# Editing a nanobody against a DUF7683 domain-containing protein

The target was a DUF7683 domain-containing protein.

Target sequence: MKHVMMGVPQGEDFASFEKEIPVSVADLKPIMGWVKDDDCVYDYRLTAEQISAIEQLCSLELPKNFELFLTCNA

Starting nanobody, numbered sequentially along its chain: QVQLQESGGGVVGPGGSLRLACAFSGRTSSINVKAWFRQTPGEERDFVAAITRFSGSTSYGDFVEGRFTITRDNAKNTVNLQMNFLKPEDTADYYCAAMRRYSPTTFDIYWGQGTQVTVSS

Here is the predicted structure of the unmutated complex.
């Protein structure tokens, strides 16, 4: 399971930022509110709180002028 | 604002097929799930199908039993529902929906006006 951050620039329709993030499902559960095993296979638009938590977890800076989504690839 | 335009509803005999379409326009950059629901008079809206924007993951209501297929075209900002082997119990108003989903339980949802599907013997 690969967790991928997708970014769509503000006011645009297509992603131009894509970054695999080195996290486990267990790490993401408290941030994303995942309970069921299948929750992790969907796309989620991230809130500012979720973004900040992921940045801290991964020691990353994510772009500010993007709408960010968390998705997965098998 | 997100605007939704449904098409493709109609009347068909049992065992027949219909293809519903929904066009999305307006402020769609934050929409990450597109879906179909259906409703019969006096009941809550039932989940029919959904497809995610990036992973392309699909889900279906139990009653679908492999008969319907949701597909998307992100470039045209459309979603389709192919309905095969239709039964009288599939008779309902079908609504497309656009969702901004943040977690399994938190989301914003925008509804179309509905298109009637009638399966009559």
């Amino acid at each position: 399971m690969k967790h991928v951050m997708m970014g769509v620039p503000q006011g645009e329709d297509f992603a131009s930022f894509e970054k695999e993030i080195p996290v486990s499902v267990a790490d993401l559960k408290p941030i994303m509110g995942w309970v069921k095993d299948d929750d992790c296979v969907y796309d989620y638009r991230l809130t500012a709180e979720q973004i900040s938590a992921i940045e801290q977890l991964c020691s990353l800076e994510l772009p500010k002028n993007f709408e960010l989504f968390l998705t997965c690839n098998a | 604002q997100v605007q939704l335009q449904e098409s493709g509803g109609g009347v068909v005999g049992p065992g027949g097929s219909l293809r519903l379409a929904c066009a999305f326009s307006g402020r769609t950059s934050s929409i990450n799930v597109k879906a179909w629901f259906r409703q019969t008079p006096g009941e809550e809206r039932d989940f029919v199908a959904a497809i995610t924007r990036f992973s392309g993951s699909t889900s279906y209501g139990d009653f679908v039993e492999g008969r319907f297929t949701i597909t998307r075209d992100n470039a045209k900002n459309t979603v389709n529902l192919q309905m095969n082997f239709l039964k009288p119990e599939d008779t309902a108003d079908y609504y497309c929906a656009a969702m901004r989903r943040y977690s399994p339980t938190t989301f914003d949802i925008y509804w179309g006006q509905g298109t009637q599907v009638t399966v009559s013997s």

Every structure here was modelled, and every effect on binding was judged from a computed interface rather than measured.

## CDR3 and CDR1 along the target's surface

We began with S103G in the nanobody's CDR3, which came out far behind the starting design in the prediction. The serine had only grazed the target's M32 and Y44, yet with glycine the complex could not be placed reliably. Glycine frees the backbone, so perhaps the loop became too loose.

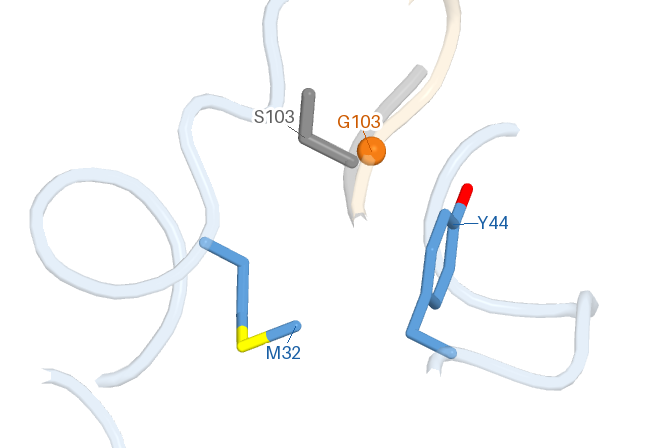
The S103G edit beside target M32 and Y44, with the old side chain gray, the new one orange and target residues blue. Each close-up shows one of several predicted models, with close polar atoms joined by dashes; the text goes by what most predictions agree on, which may be fewer bonds.

Round 2 tried S30N in CDR1, and it finished behind in the prediction. S30 had lain at the fringe of the target's R45, E67 and F69. The asparagine variant gave no trustworthy arrangement, so we could not trace the setback to any contact.

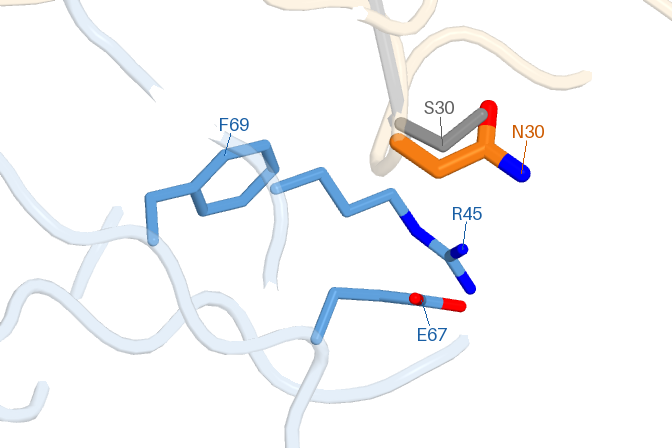
The S30N edit with target R45, E67 and F69.

Round 3 brought R101L in CDR3, which came out ahead in the prediction and became the current lead. The arginine had rested against the target's Y44 and formed a backbone-to-backbone hydrogen bond with its R45. Leucine kept both and also reached the target's Y42. A compact, uncharged side chain probably suited these tyrosine rings better than a long, charged one.

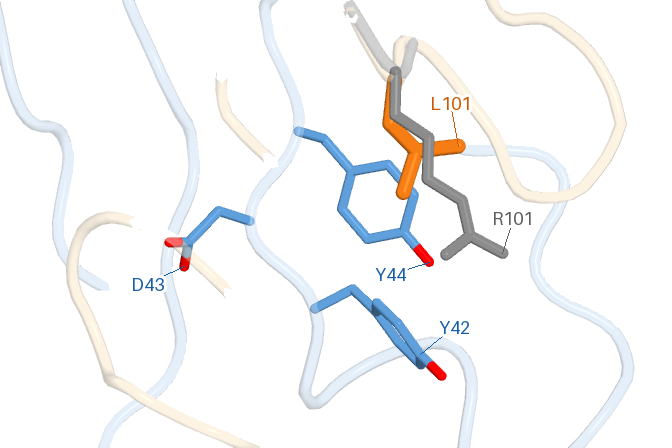
The R101L edit with target Y42, D43 and Y44.

In round 4, the CDR3 edit F107Y came out level with the current lead and was not kept. Neither ring made lasting contact with the target, so the added hydroxyl apparently had nothing there to engage.

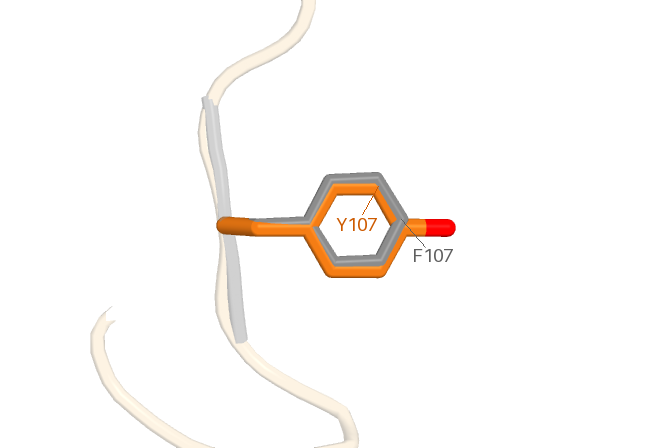
The F107Y edit, with no target residue close enough to draw.

With I31M in CDR1, round 5 ended roughly even in the prediction, and isoleucine stayed. Neither side chain touched the target consistently, which may be why exchanging one hydrophobic shape for another mattered little.

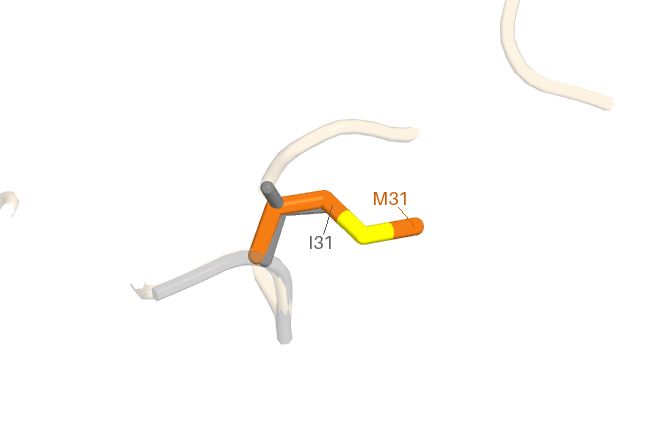
The I31M edit, with no target residue near enough to show.

## Around the target's R45

Round 6 made the CDR3 edit Y102T, and the prediction put it behind the current lead. The tyrosine had lain against the target's R45 and T47, with its backbone hydrogen-bonded to the target's Q50. Threonine kept the same partners, so their identity did not explain the loss. A broad ring may simply have covered them better, particularly the long arginine side chain.

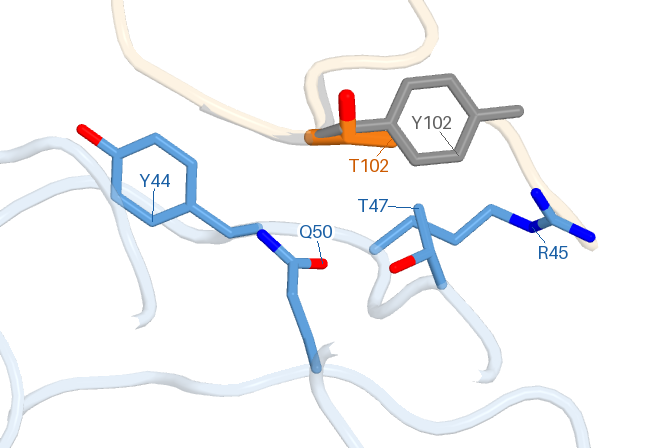
The Y102T edit with target Y44, R45, T47 and Q50.

Back in CDR1, S30H came out behind in round 7. Where serine had just skimmed the target's R45, E67 and F69, histidine formed a hydrogen bond to E67. So a new hydrogen bond did not guarantee a better design. Since asparagine had also trailed, this position may have favored a small residue.

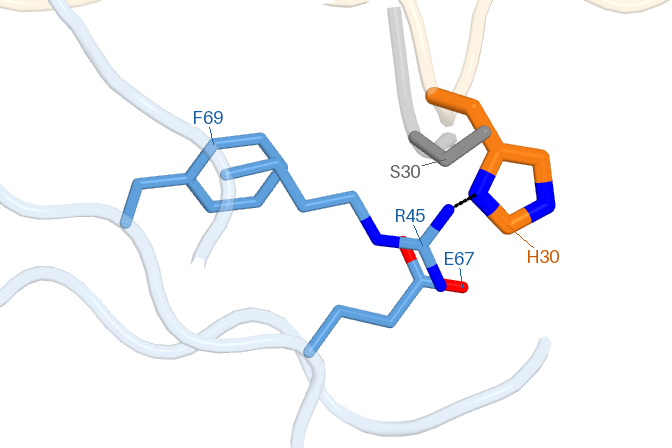
The S30H edit with target R45, E67 and F69.

Round 8 tested Y102V, which fell far behind in the prediction. Tyrosine's close fit and its backbone bond to the target's Q50 gave way to glancing contact with the target's M32, Y44, R45, T47 and Q50. Valine resembles threonine in shape but lacks its hydroxyl, and it fared worse. Hydrophobic character alone seemed no substitute for the ring.

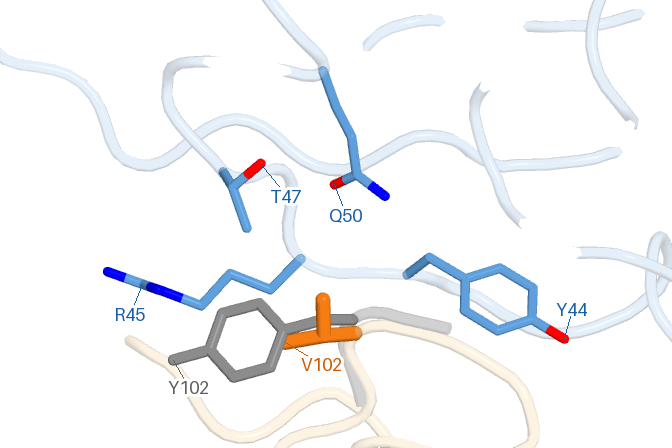
The Y102V edit with target Y44, R45, T47 and Q50.

## Around the target's D43 and Y44

In round 9, the CDR1 edit N32A came out ahead in the prediction, and the current lead now carried both R101L and N32A. The asparagine had touched the target's D43 and F69 and hydrogen-bonded to the D43 backbone. Alanine gave up that bond, stayed against both residues and added contact with the target's Y44. A small methyl group plausibly fitted among these aromatic rings more easily than an amide, which must shed water to be buried.

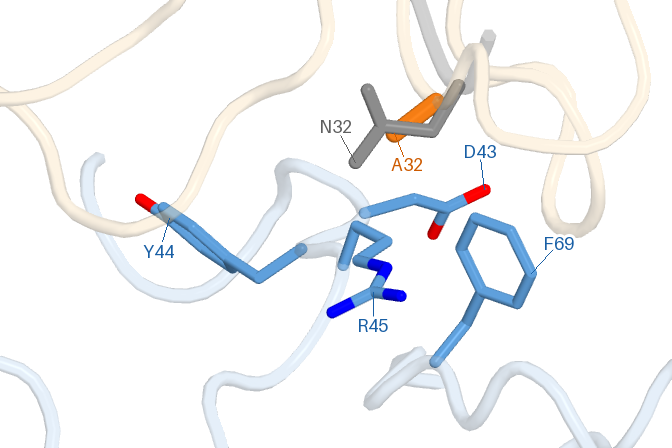
The N32A edit with target D43, Y44, R45 and F69.

Round 10 introduced S103D in CDR3, and it landed far behind. Aspartate did not retain even serine's faint contact with the target's M32 and Y44. Elsewhere, the nanobody's A32 lost the target's Y44, and its P104 lost the target's G33. A larger, charged group may have disturbed how the loop sat.

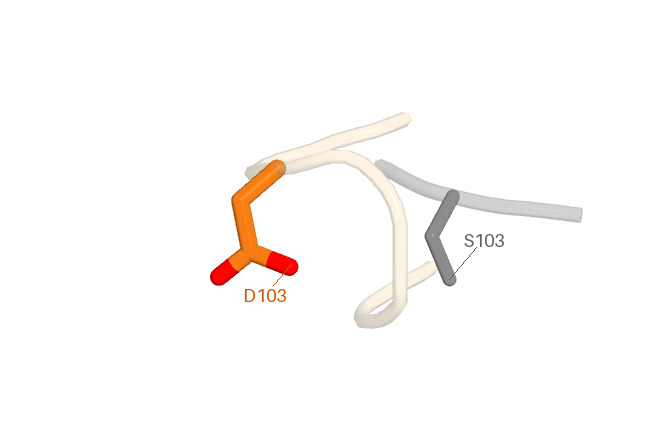
The S103D edit, with the old binder laid onto the new pose and no target residue close enough to draw.

Round 11 took us to CDR2 with F54I, which the prediction placed far behind the current lead. The phenylalanine had nestled against the target's M6, D43, F69 and T71, while its backbone hydrogen-bonded to D43. With isoleucine, no dependable binding arrangement emerged. Although also hydrophobic, this smaller, branched side chain probably could not span the patch as a flat ring did.

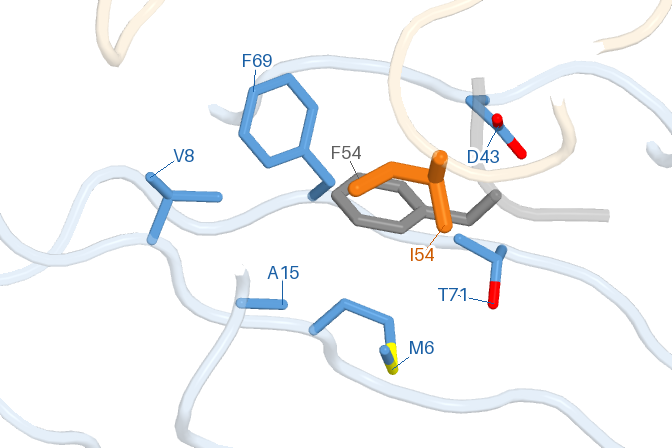
The F54I edit with target M6, V8, A15, D43, F69 and T71.

The CDR3 edit L101F, in round 12, came out behind. Like leucine, phenylalanine touched the target's Y42 and Y44 and kept the backbone bond to its R45, while the nanobody's P104 lost contact with the target's G33. The rigid ring may have been too bulky, though the contacts alone did not establish that.

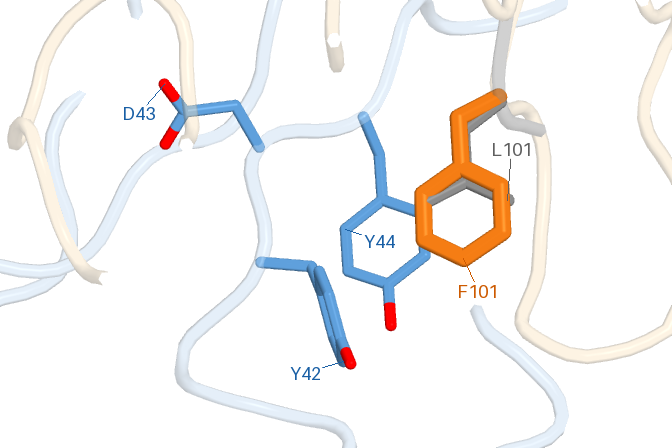
The L101F edit with target Y42, D43 and Y44.

Round 13 tried L101M, which ran about level in the prediction, so leucine remained. Methionine preserved the contacts with the target's Y42 and Y44 and the backbone bond to R45, suggesting that a flexible hydrophobic chain of similar size could do leucine's job. The nanobody's P104 again lost the target's G33, so that loss alone was unlikely to explain phenylalanine's result.

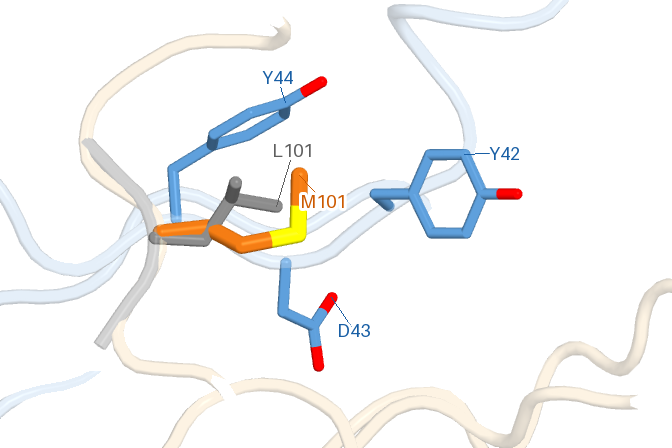
The L101M edit with target Y42, D43 and Y44.

In round 14, F54R in CDR2 came out far behind the current lead. Replacing the ring that had covered the target's M6, D43, F69 and T71 again left the complex without a credible placement. Arginine could in principle have paired with D43, but the patch was largely nonpolar. Together with isoleucine, this pointed to a need for both aromatic shape and hydrophobic surface.

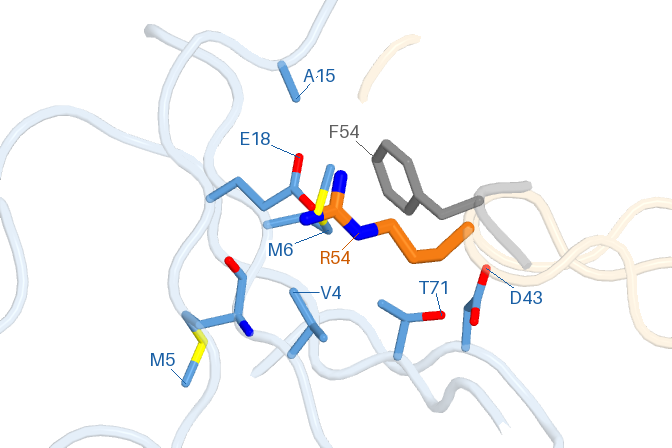
The F54R variant laid onto the earlier design's pose, with target residues including M6, A15, E18, D43 and T71.

## CDR1 beside the target's E67

Round 15 made the edit S29K, which finished behind in the prediction. In the current lead, S29 had hydrogen-bonded to the target's E67. Lysine merely brushed the target's G11, E12, D13, E67 and F69, and the nanobody's S55 lost its backbone bond to the target's D43. Despite the acidic neighbors, a long positive side chain seemed less useful than a short, well-placed hydroxyl.

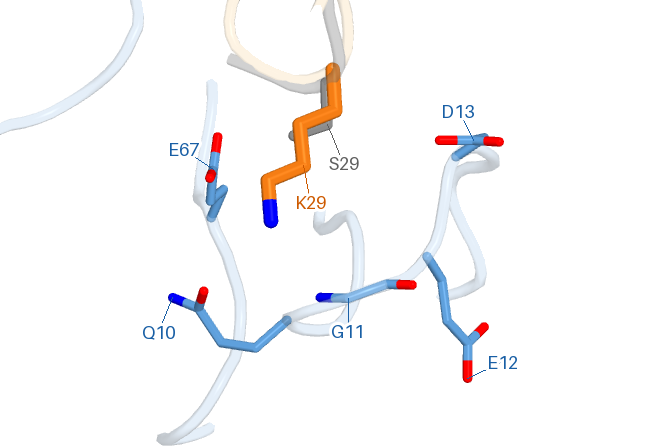
The S29K edit with target Q10, G11, E12, D13 and E67.

## CDR3 against the target's Y42 to R45 stretch

With L101P in round 16, the design came out behind. Proline kept leucine's contact with the target's Y44 and the backbone bond to R45, but no longer reached Y42. The nanobody's A32 and P104 both lost the target's Y44, and its S29 lost the bond to E67. Proline's short ring and constrained backbone may have shifted the surrounding loops.

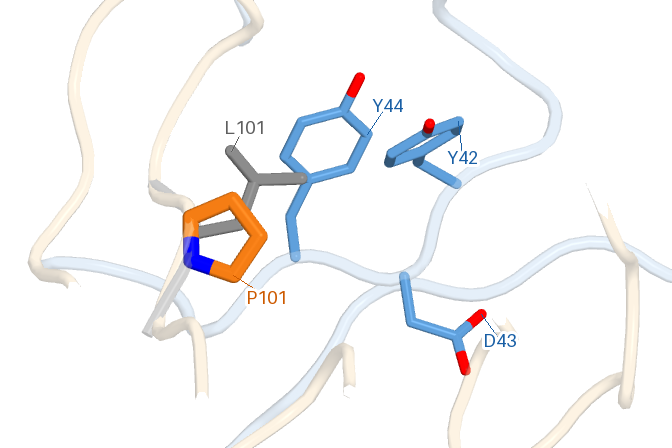
The L101P edit with target Y42, D43 and Y44.

Round 17 tested L101I, and the prediction left it far behind. Isoleucine also held the target's Y44 and R45 while missing Y42. The nanobody's T28 gained a hydrogen bond to the target's D13, but A32 lost the target's Y44 and S55 lost its backbone bond to D43. Leucine and isoleucine have the same atoms, so shape was the likely cause: isoleucine branches right beside the backbone, whereas leucine and methionine do not.

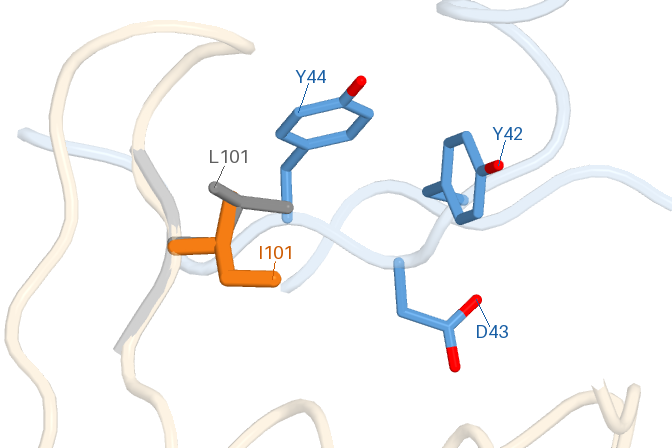
The L101I edit with target Y42, D43 and Y44.

In round 18, S103G was tried again, now alongside R101L and N32A, and came out behind. Glycine grazed the target's M32 and Y44 just as serine had. The nanobody's T28 gained a bond to the target's D13, but S29, A32 and S59 lost their respective links to the target's E67, Y44 and Y42. The setback was milder than in round 1, yet it again suggested that serine helped hold the loop in shape.

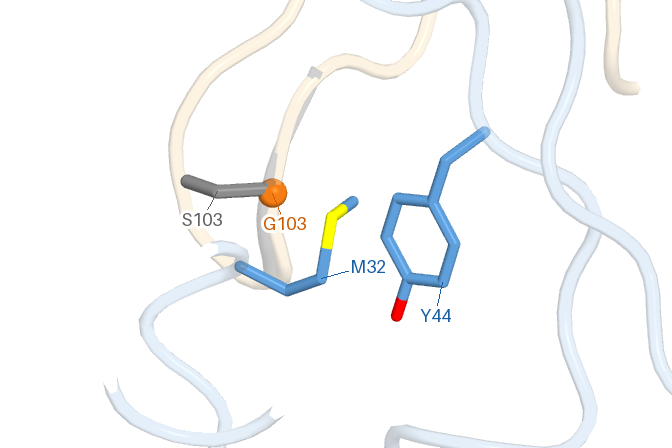
The S103G edit with target M32 and Y44.

Round 19 brought Y102N, which ended far behind in the prediction. Tyrosine had engaged the target's R45, T47 and Q50, whereas asparagine held no persistent contact. The nanobody's F54 picked up the target's V8, but A32 lost the target's Y44 and S59 lost its bond to Y42. Polarity alone appeared no better a replacement for the ring than valine's hydrophobic surface.

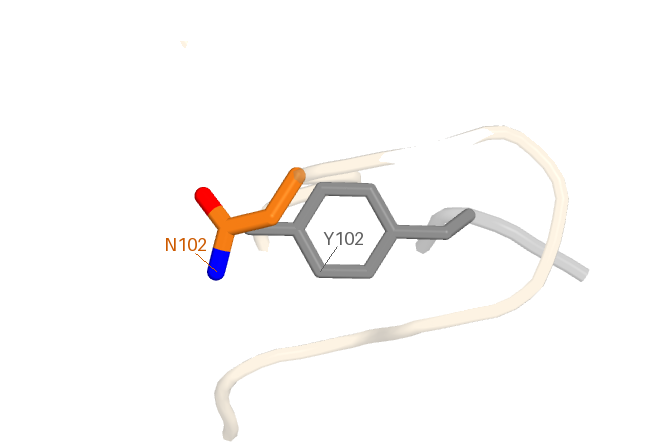
The Y102N edit, with the old binder laid onto the new pose and no target residue near enough to show.

## The whole interface

The best design overall carried R101L and N32A. It came out far ahead of the starting nanobody in the prediction, although its modelled interface was only moderately certain.

Final sequence: QVQLQESGGGVVGPGGSLRLACAFSGRTSSIAVKAWFRQTPGEERDFVAAITRFSGSTSYGDFVEGRFTITRDNAKNTVNLQMNFLKPEDTADYYCAAMRLYSPTTFDIYWGQGTQVTVSS

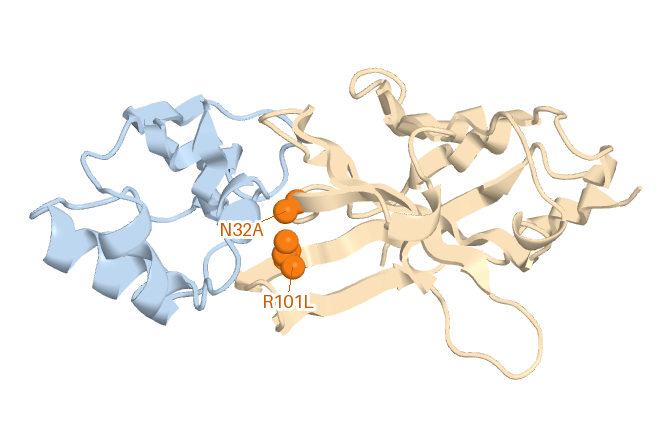
The whole final complex, with the target pale blue, the binder pale orange and the side chains that differ from the start as orange spheres.

So what did this target want? The modelled interface centered on its Y42 to R45 stretch. There the predictions favored leucine, or about equally methionine, at nanobody position 101, against the target's Y42 and Y44. They also preferred alanine to asparagine at position 32, beside the target's D43, Y44 and F69. On either side, they favored keeping the nanobody's aromatic residues: F54 over the target's M6, F69 and T71, and Y102 against its R45 and T47.

Around that core, the nanobody's R53, F54 and S55 hydrogen-bonded to the target's D43, S59 bonded to its Y42, and P104 rested against its G33, W34, D39 and Y44. Of these, only F54 was edited, so the others' preferences remained untested. The predictions favored serine at nanobody positions 29, 30 and 103, even where it hardly met the target, and were indifferent to the conservative edits at 31 and 107.

They argued against removing the rings at 54 or 102, against arginine, phenylalanine, proline or isoleucine at 101, against glycine or aspartate at 103, and against longer side chains at 29 and 30. Overall, they favored a close hydrophobic fit around the target's tyrosines over added charge or an extra hydrogen bond at the rim.